Design review of a minibinder against a bacterial DUF86 domain-containing protein

The binder covered a mostly helical surface of its target, a bacterial DUF86 domain-containing protein, where exposed hydrophobic side chains lay among charged and polar ones. Every structure and every effect on binding described here is a computed estimate, and none was measured.

Target sequence: MSQDILGDQQRHLAQLLEAIQRCAWFLQQSRNKVTWPMDGEWLADHKKDVALFETLAAINERFAKLQDSLASAMRHSALLAGEPTDSFLKVLALFEKQRVIDDISDWQRCRAIRNIAAHDYATHYAQIAEHFNLLNELADMLLLTSQRLVNWSAEQLQILPASQDFSTEFDSIFI

Starting binder, 78 residues: LMRAVVKEVLAMDQPELHALREALKGGRRAAKKRNPSGSPYDPEVVRYIMMIDAVYLQLPDLGDPEFADPKNWDDDDD

At the start, helix 1 of the binder rested V6, V9 and L10 against target L89, while its R3 formed a salt bridge with target E96. Helix 3 ran across target Q108, R111, A112 and I113 and reached target F88 and L89. From a binder loop, Y41 lay among target I113, I116, H131 and L134. Each step was made on the working design, the best so far, and compared with it.

Step 1. Per the model, V9D with A54S probably lowered affinity for the target sharply. V9, in helix 1, had leaned on target L89, and A54, in helix 3, had only grazed target L89 and Q108. The variant could not be placed reliably on the target. A carboxylate beside a leucine would lose water without gaining a partner, a plausible cause, although the two changes were not separated. Both were dropped.

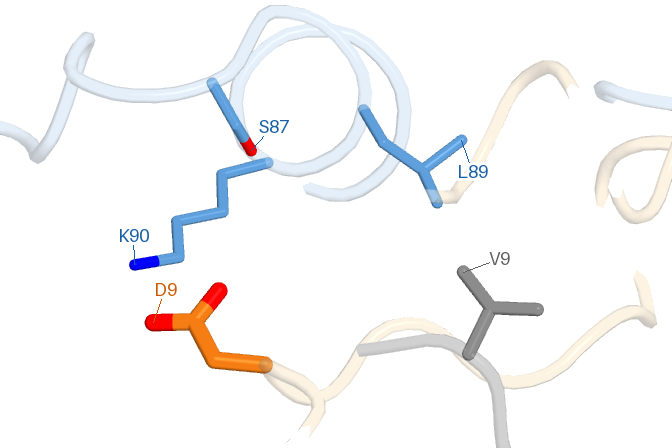
V9D near target S87, L89 and K90, with the variant laid onto the earlier pose (old side chain gray, new one orange, target residues blue). These views use one predicted model apiece and draw its polar contacts as dashes; the text counts only contacts that most of the models share.

Step 2. The binder was changed by Y41E and A54P, and what followed for predicted binding was severe impairment. The ring of Y41 had covered target I113, I116 and L134, touched Q127 and E130, and hydrogen-bonded to H131. No dependable complex emerged. Glutamate would bring a negative charge close to target E130, and proline would interrupt the backbone hydrogen bonds of helix 3. Either could have been responsible, and neither was kept.

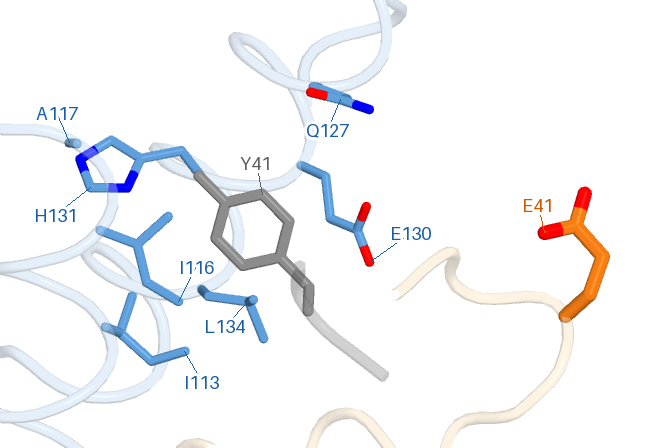
Y41E beside target I113, I116, E130, H131 and L134, with the variant overlaid on the earlier pose.

Step 3. With P36K engineered into the binder, the target was expected to find it a far looser partner. P36 sat in a loop and had no lasting contact with the target, so the contacts did not explain why the binding pose became uncertain. The rigid proline may have helped shape the loop leading to binder Y41. It stayed in place.

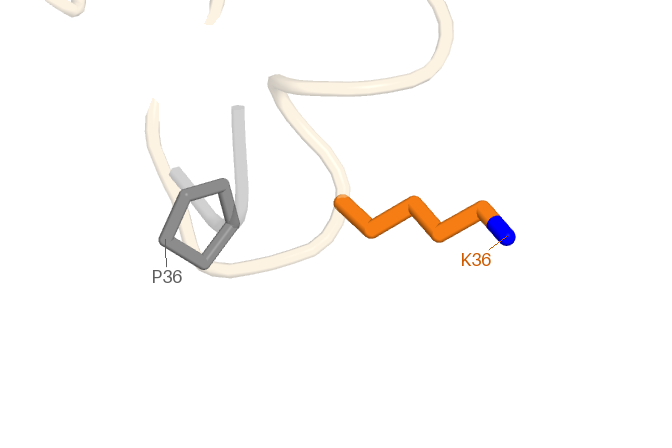
P36K, with the variant overlaid on the earlier pose and no target residue close enough to be drawn.

Step 4. I49T, in helix 3, favored binding to the target in the prediction. The smaller, more polar threonine met target A112 just as isoleucine had. Elsewhere, binder E66 gained a salt bridge with target R75 and a contact with F88, while binder L57 lost its backbone hydrogen bonds to target F88 and L89, and binder P40 left target Q127. The gain may have reflected this resettling, since the local contact offered no explanation. The variant became the working design.

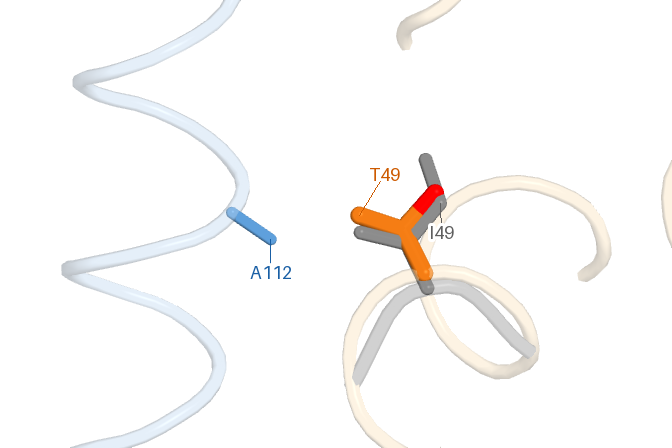
I49T next to target A112.

Step 5. The change Y56F was made to the binder, and the computed outcome for binding was essentially no change. Both rings only brushed target R111 from helix 3, which suggested that the tyrosine hydroxyl contributed little. Binder E66 lost its contact with target F88 and its backbone hydrogen bond to R111 at no evident cost. Y56 was retained.

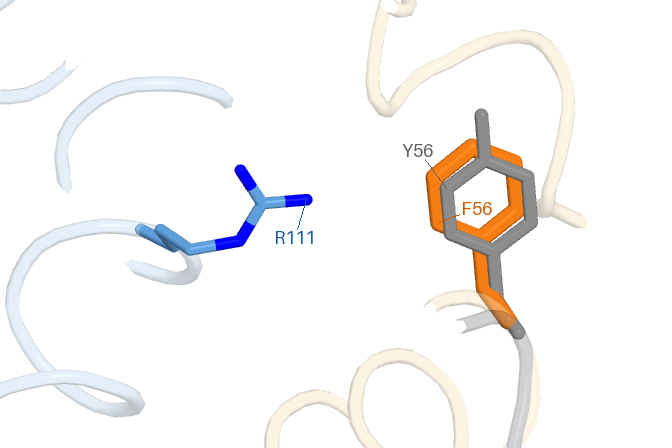
Y56F next to target R111.

Step 6. According to the model, K33R probably did not alter affinity for the target. The change preserved a positive charge in helix 2, where neither side chain engaged the target consistently. The backbone hydrogen bond from binder E66 to target R111 disappeared again, apparently without consequence. The working design kept K33.

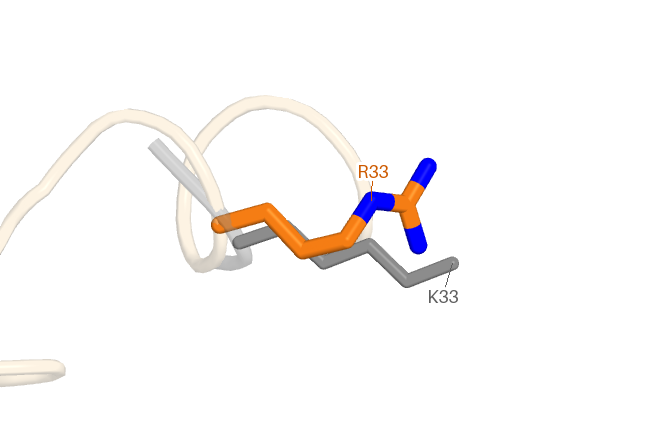
K33R, with no target residue near enough to be shown.

Step 7. The binder was changed by D75F, with no net effect on modelled binding. The aspartate, in the acidic tail, had made no persistent contact, whereas phenylalanine settled against target N115 and I116. Binder E66 once more lost its backbone bond to target R111. Ordering a flexible tail may have cost as much as the added hydrophobic contact returned. The change was not adopted.

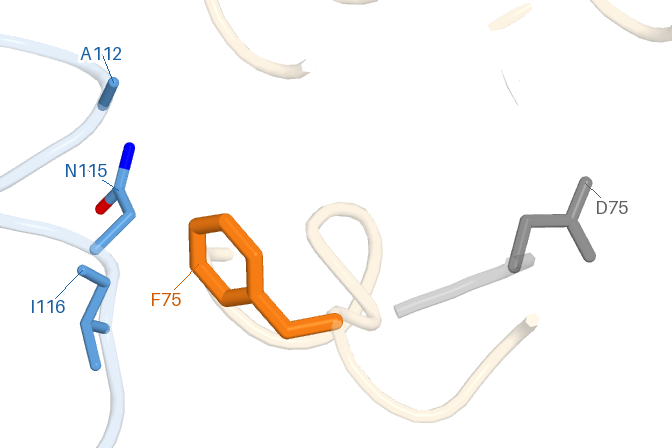
D75F near target A112, N115 and I116, with the old binder laid onto the new pose.

Step 8. Given M50R and A54M, the binder was predicted to be a much looser partner for the target. M50 had stretched from helix 3 across target S105, Q108 and R109, with a backbone hydrogen bond to Q108, while A54 had been just within reach of target L89 and Q108. The model found no convincing arrangement for the variant. Arginine could have been repelled by target R109, and methionine could have crowded the space left for alanine. Both changes were discarded with their separate effects unknown.

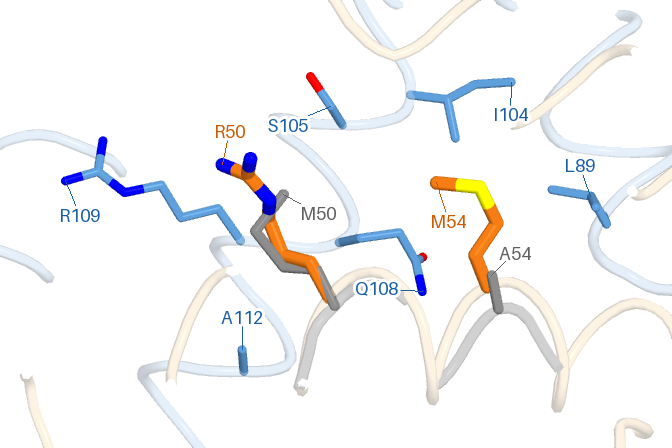
M50R and A54M among target L89, I104, S105, Q108, R109 and A112.

Step 9. A68D, in the loop after helix 3, had a neutral influence on predicted binding. Alanine had skimmed target R111 and N115, and aspartate formed a salt bridge with R111. Binder P65 also reached target R75, but binder E66 lost its salt bridge to that arginine and binder Y41 slipped off target I113. One ion pair seemed to have been traded for another, and A68 remained.

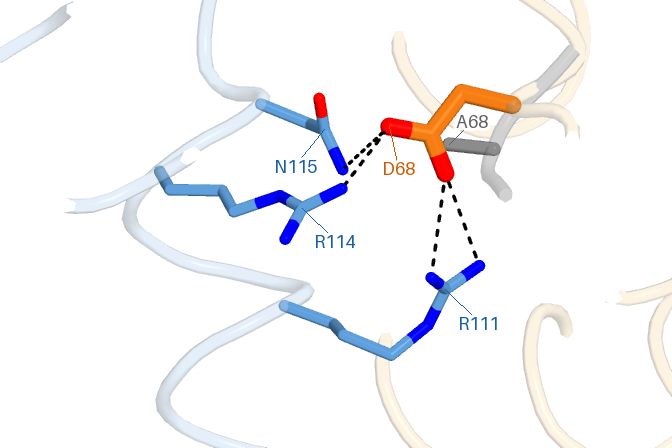
A68D near target R111, R114 and N115.

Step 10. Two changes, M2I and D53N, were made together, and the modelled outcome was a decline in binding. In helix 1, M2 had contacted target S105 and Q108, with a backbone hydrogen bond to S105, and isoleucine kept only the contact with S105. In helix 3, D53 had hydrogen-bonded to target Q108 and paired with R111, whereas neutral asparagine hardly reached either. Binder E66 also left target R75 and F88, though binder P70 met target N115. The lost charge was a likely contributor, but it was not isolated. Neither change went forward.

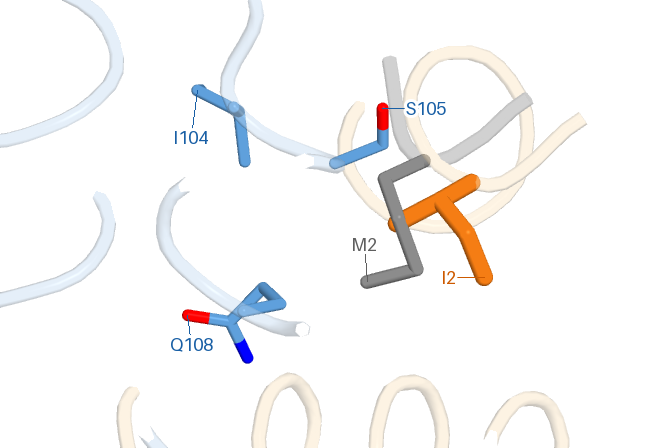
M2I next to target I104, S105 and Q108.

Step 11. Per the model, L10A with P60G probably boosted affinity greatly. In helix 1, alanine kept the leucine's contact with target L89 but no longer reached K90. Position 60 made no regular target contact before or after, yet the rest of helix 3 engaged differently. Binder A54 closed onto target L89, binder L57 moved from target F88 to R111, and binder D61 took over the salt bridge to target R75 from E66. Removing a proline may have let the end of the helix settle, although this step alone could not assign the credit. Both changes entered the working design.

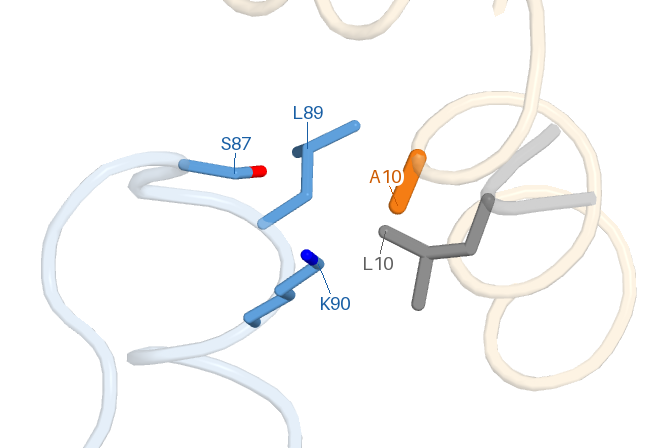
L10A near target S87, L89 and K90.

Step 12. The binder was changed by T49W, and what followed for computed binding was no net effect. Threonine had touched only target A112, while tryptophan extended to N115, I116 and H119 as well. Binder S39 and D53 gained hydrogen bonds to target E130 and N115 respectively, and binder P40 regained target Q127, but binder L57 lost target R111. Since both threonine and tryptophan served here, size alone did not seem to govern the position. T49 was kept.

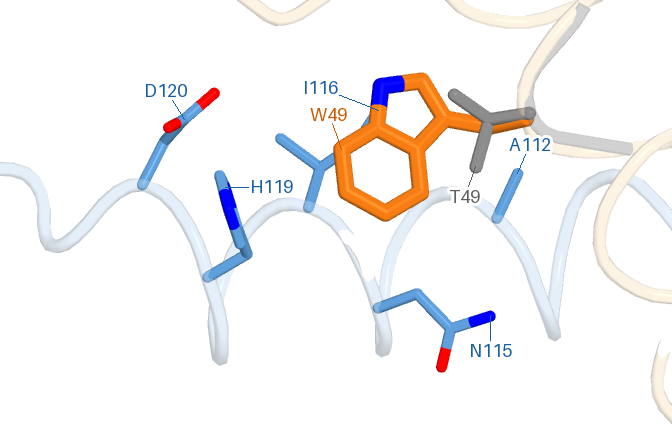
T49W beside target A112, N115, I116, H119 and D120.

Step 13. With L57M and D61N in helix 3, the target was expected to find the binder a looser partner. Methionine preserved the leucine's contacts with target L89 and R111 and added F88. D61 had touched target S87, formed a salt bridge with R75 and hydrogen-bonded to the backbone of F88. Asparagine held only S87, now with a hydrogen bond. Binder Q58 gained target L89 as binder A54 lost it. The missing carboxylate looked the likelier cause, though the changes came together, and both were set aside.

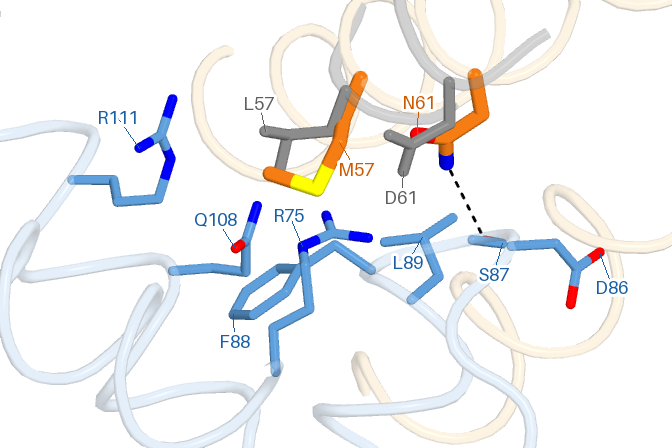
D61N and L57M among target R75, S87, F88, L89 and R111.

Step 14. Y41T, in the loop before helix 3, left predicted binding about the same. Threonine still met target I113 and L134, gave up I116 and H131, and hydrogen-bonded to E130. An aromatic ring therefore appeared dispensable, which pointed to the new charge or the proline in step 2 more than to loss of the ring. Y41 stayed.

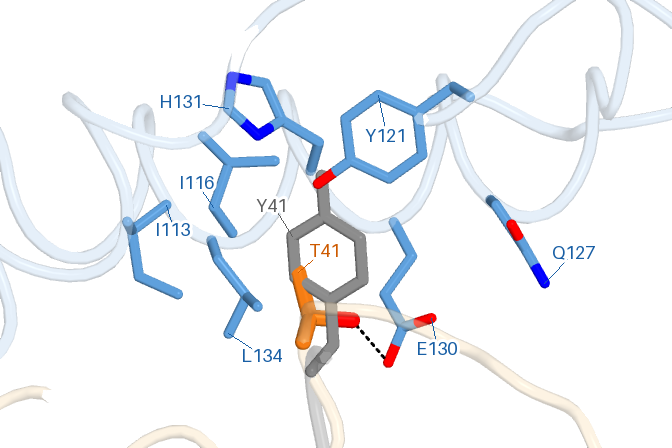
Y41T among target I113, I116, E130, H131 and L134.

Step 15. The change Y41H was made, and the modelled outcome for binding was no appreciable change. Histidine lost target I113 but reproduced the tyrosine's contacts with I116, E130, H131 and L134, including the hydrogen bond to H131. This partly polar site seemed to accept varied side chains that combined some packing with a hydrogen bond. The working design was unaltered.

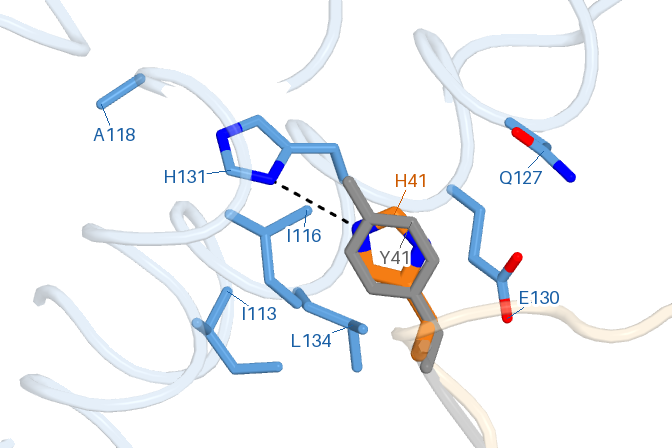
Y41H among target I113, I116, E130, H131 and L134.

Step 16. By the model's estimate, A10L probably did not alter affinity. Restoring leucine in helix 1 recovered the contact with target K90 alongside L89. Because this variant still carried G60 and fared about as well, the large gain in step 11 was best attributed to P60G. A10 was carried on.

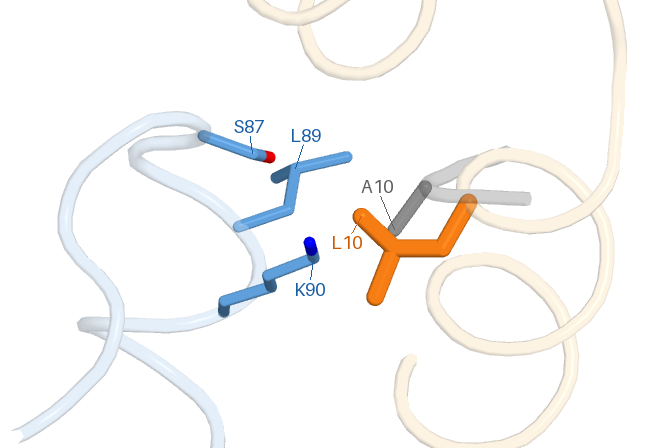
A10L near target S87, L89 and K90.

Step 17. The binder was changed by S39I and Q58F, and severe impairment of binding was predicted. S39, in a loop, had lain at the fringe of target Q127 and E130, and Q58, in helix 3, had hydrogen-bonded to target S87. The resulting complex was too uncertain to interpret. Both changes put hydrophobic bulk beside polar target residues, and phenylalanine could not make the glutamine's bond, but the fault could have lain with either. Both were rejected.

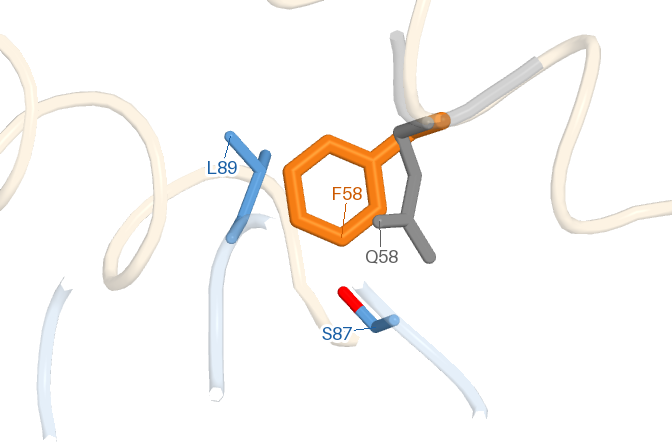
Q58F near target S87 and L89, with the variant overlaid on the earlier pose.

Step 18. With D61L, the binder was expected to be a far looser partner for the target. Leucine still touched target S87 but lost the salt bridge to R75 and the hydrogen bond to the backbone of F88. This single change supported the reading of step 13, that the end of helix 3 needed a carboxylate here. D61 was retained.

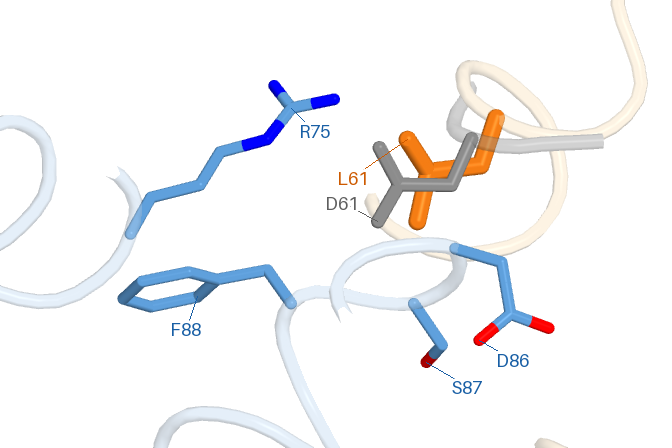
D61L near target R75, D86, S87 and F88.

The best design overall was the one from step 11, carrying L10A, I49T and P60G. It was predicted to bind far better than the starting binder, and its interface was modelled with confidence.

Final binder: LMRAVVKEVAAMDQPELHALREALKGGRRAAKKRNPSGSPYDPEVVRYTMMIDAVYLQLGDLGDPEFADPKNWDDDDD

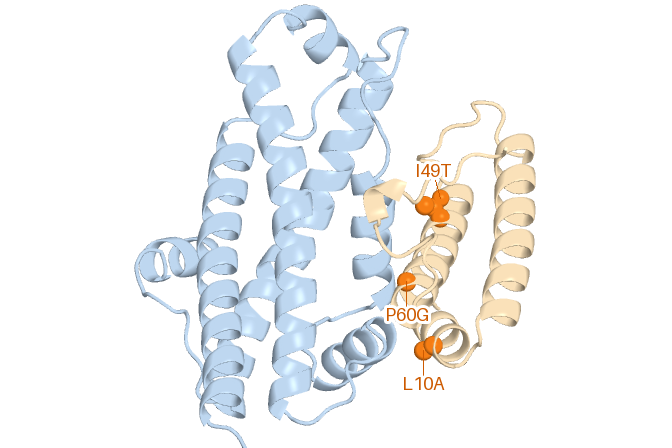
The whole final complex, with the target pale blue, the binder pale orange and the side chains that differ from the start as orange spheres.

For this target, the predictions favored an acidic side chain at binder position 61, facing target R75 and the F88 backbone, and glycine over proline just before it. They favored threonine over isoleucine at binder position 49, with tryptophan doing about as well. Binder position 41 accepted tyrosine, histidine or threonine near target E130, H131 and L134, and position 10 took alanine or leucine.

The rest of the modelled interface rested on hydrophobic binder residues V6, V9, A54 and L57 around target L89, binder M2 and M50 over target S105 and Q108, and binder V46 against target I113. Its other polar links ran from binder D53 to target Q108 and R111, binder Q58 to target S87, and binder R3 to target E96. These positions were changed only in pairs or not at all, so their individual importance remained uncertain.

The predictions argued most clearly against leucine at binder position 61 and lysine in place of binder P36. Paired changes also suggested caution about placing charge beside target L89, like charges near target R109 or E130, hydrophobic bulk at binder positions 39 and 58, or anything but alanine at binder position 54. Extra contacts from the binder's tail brought no predicted benefit.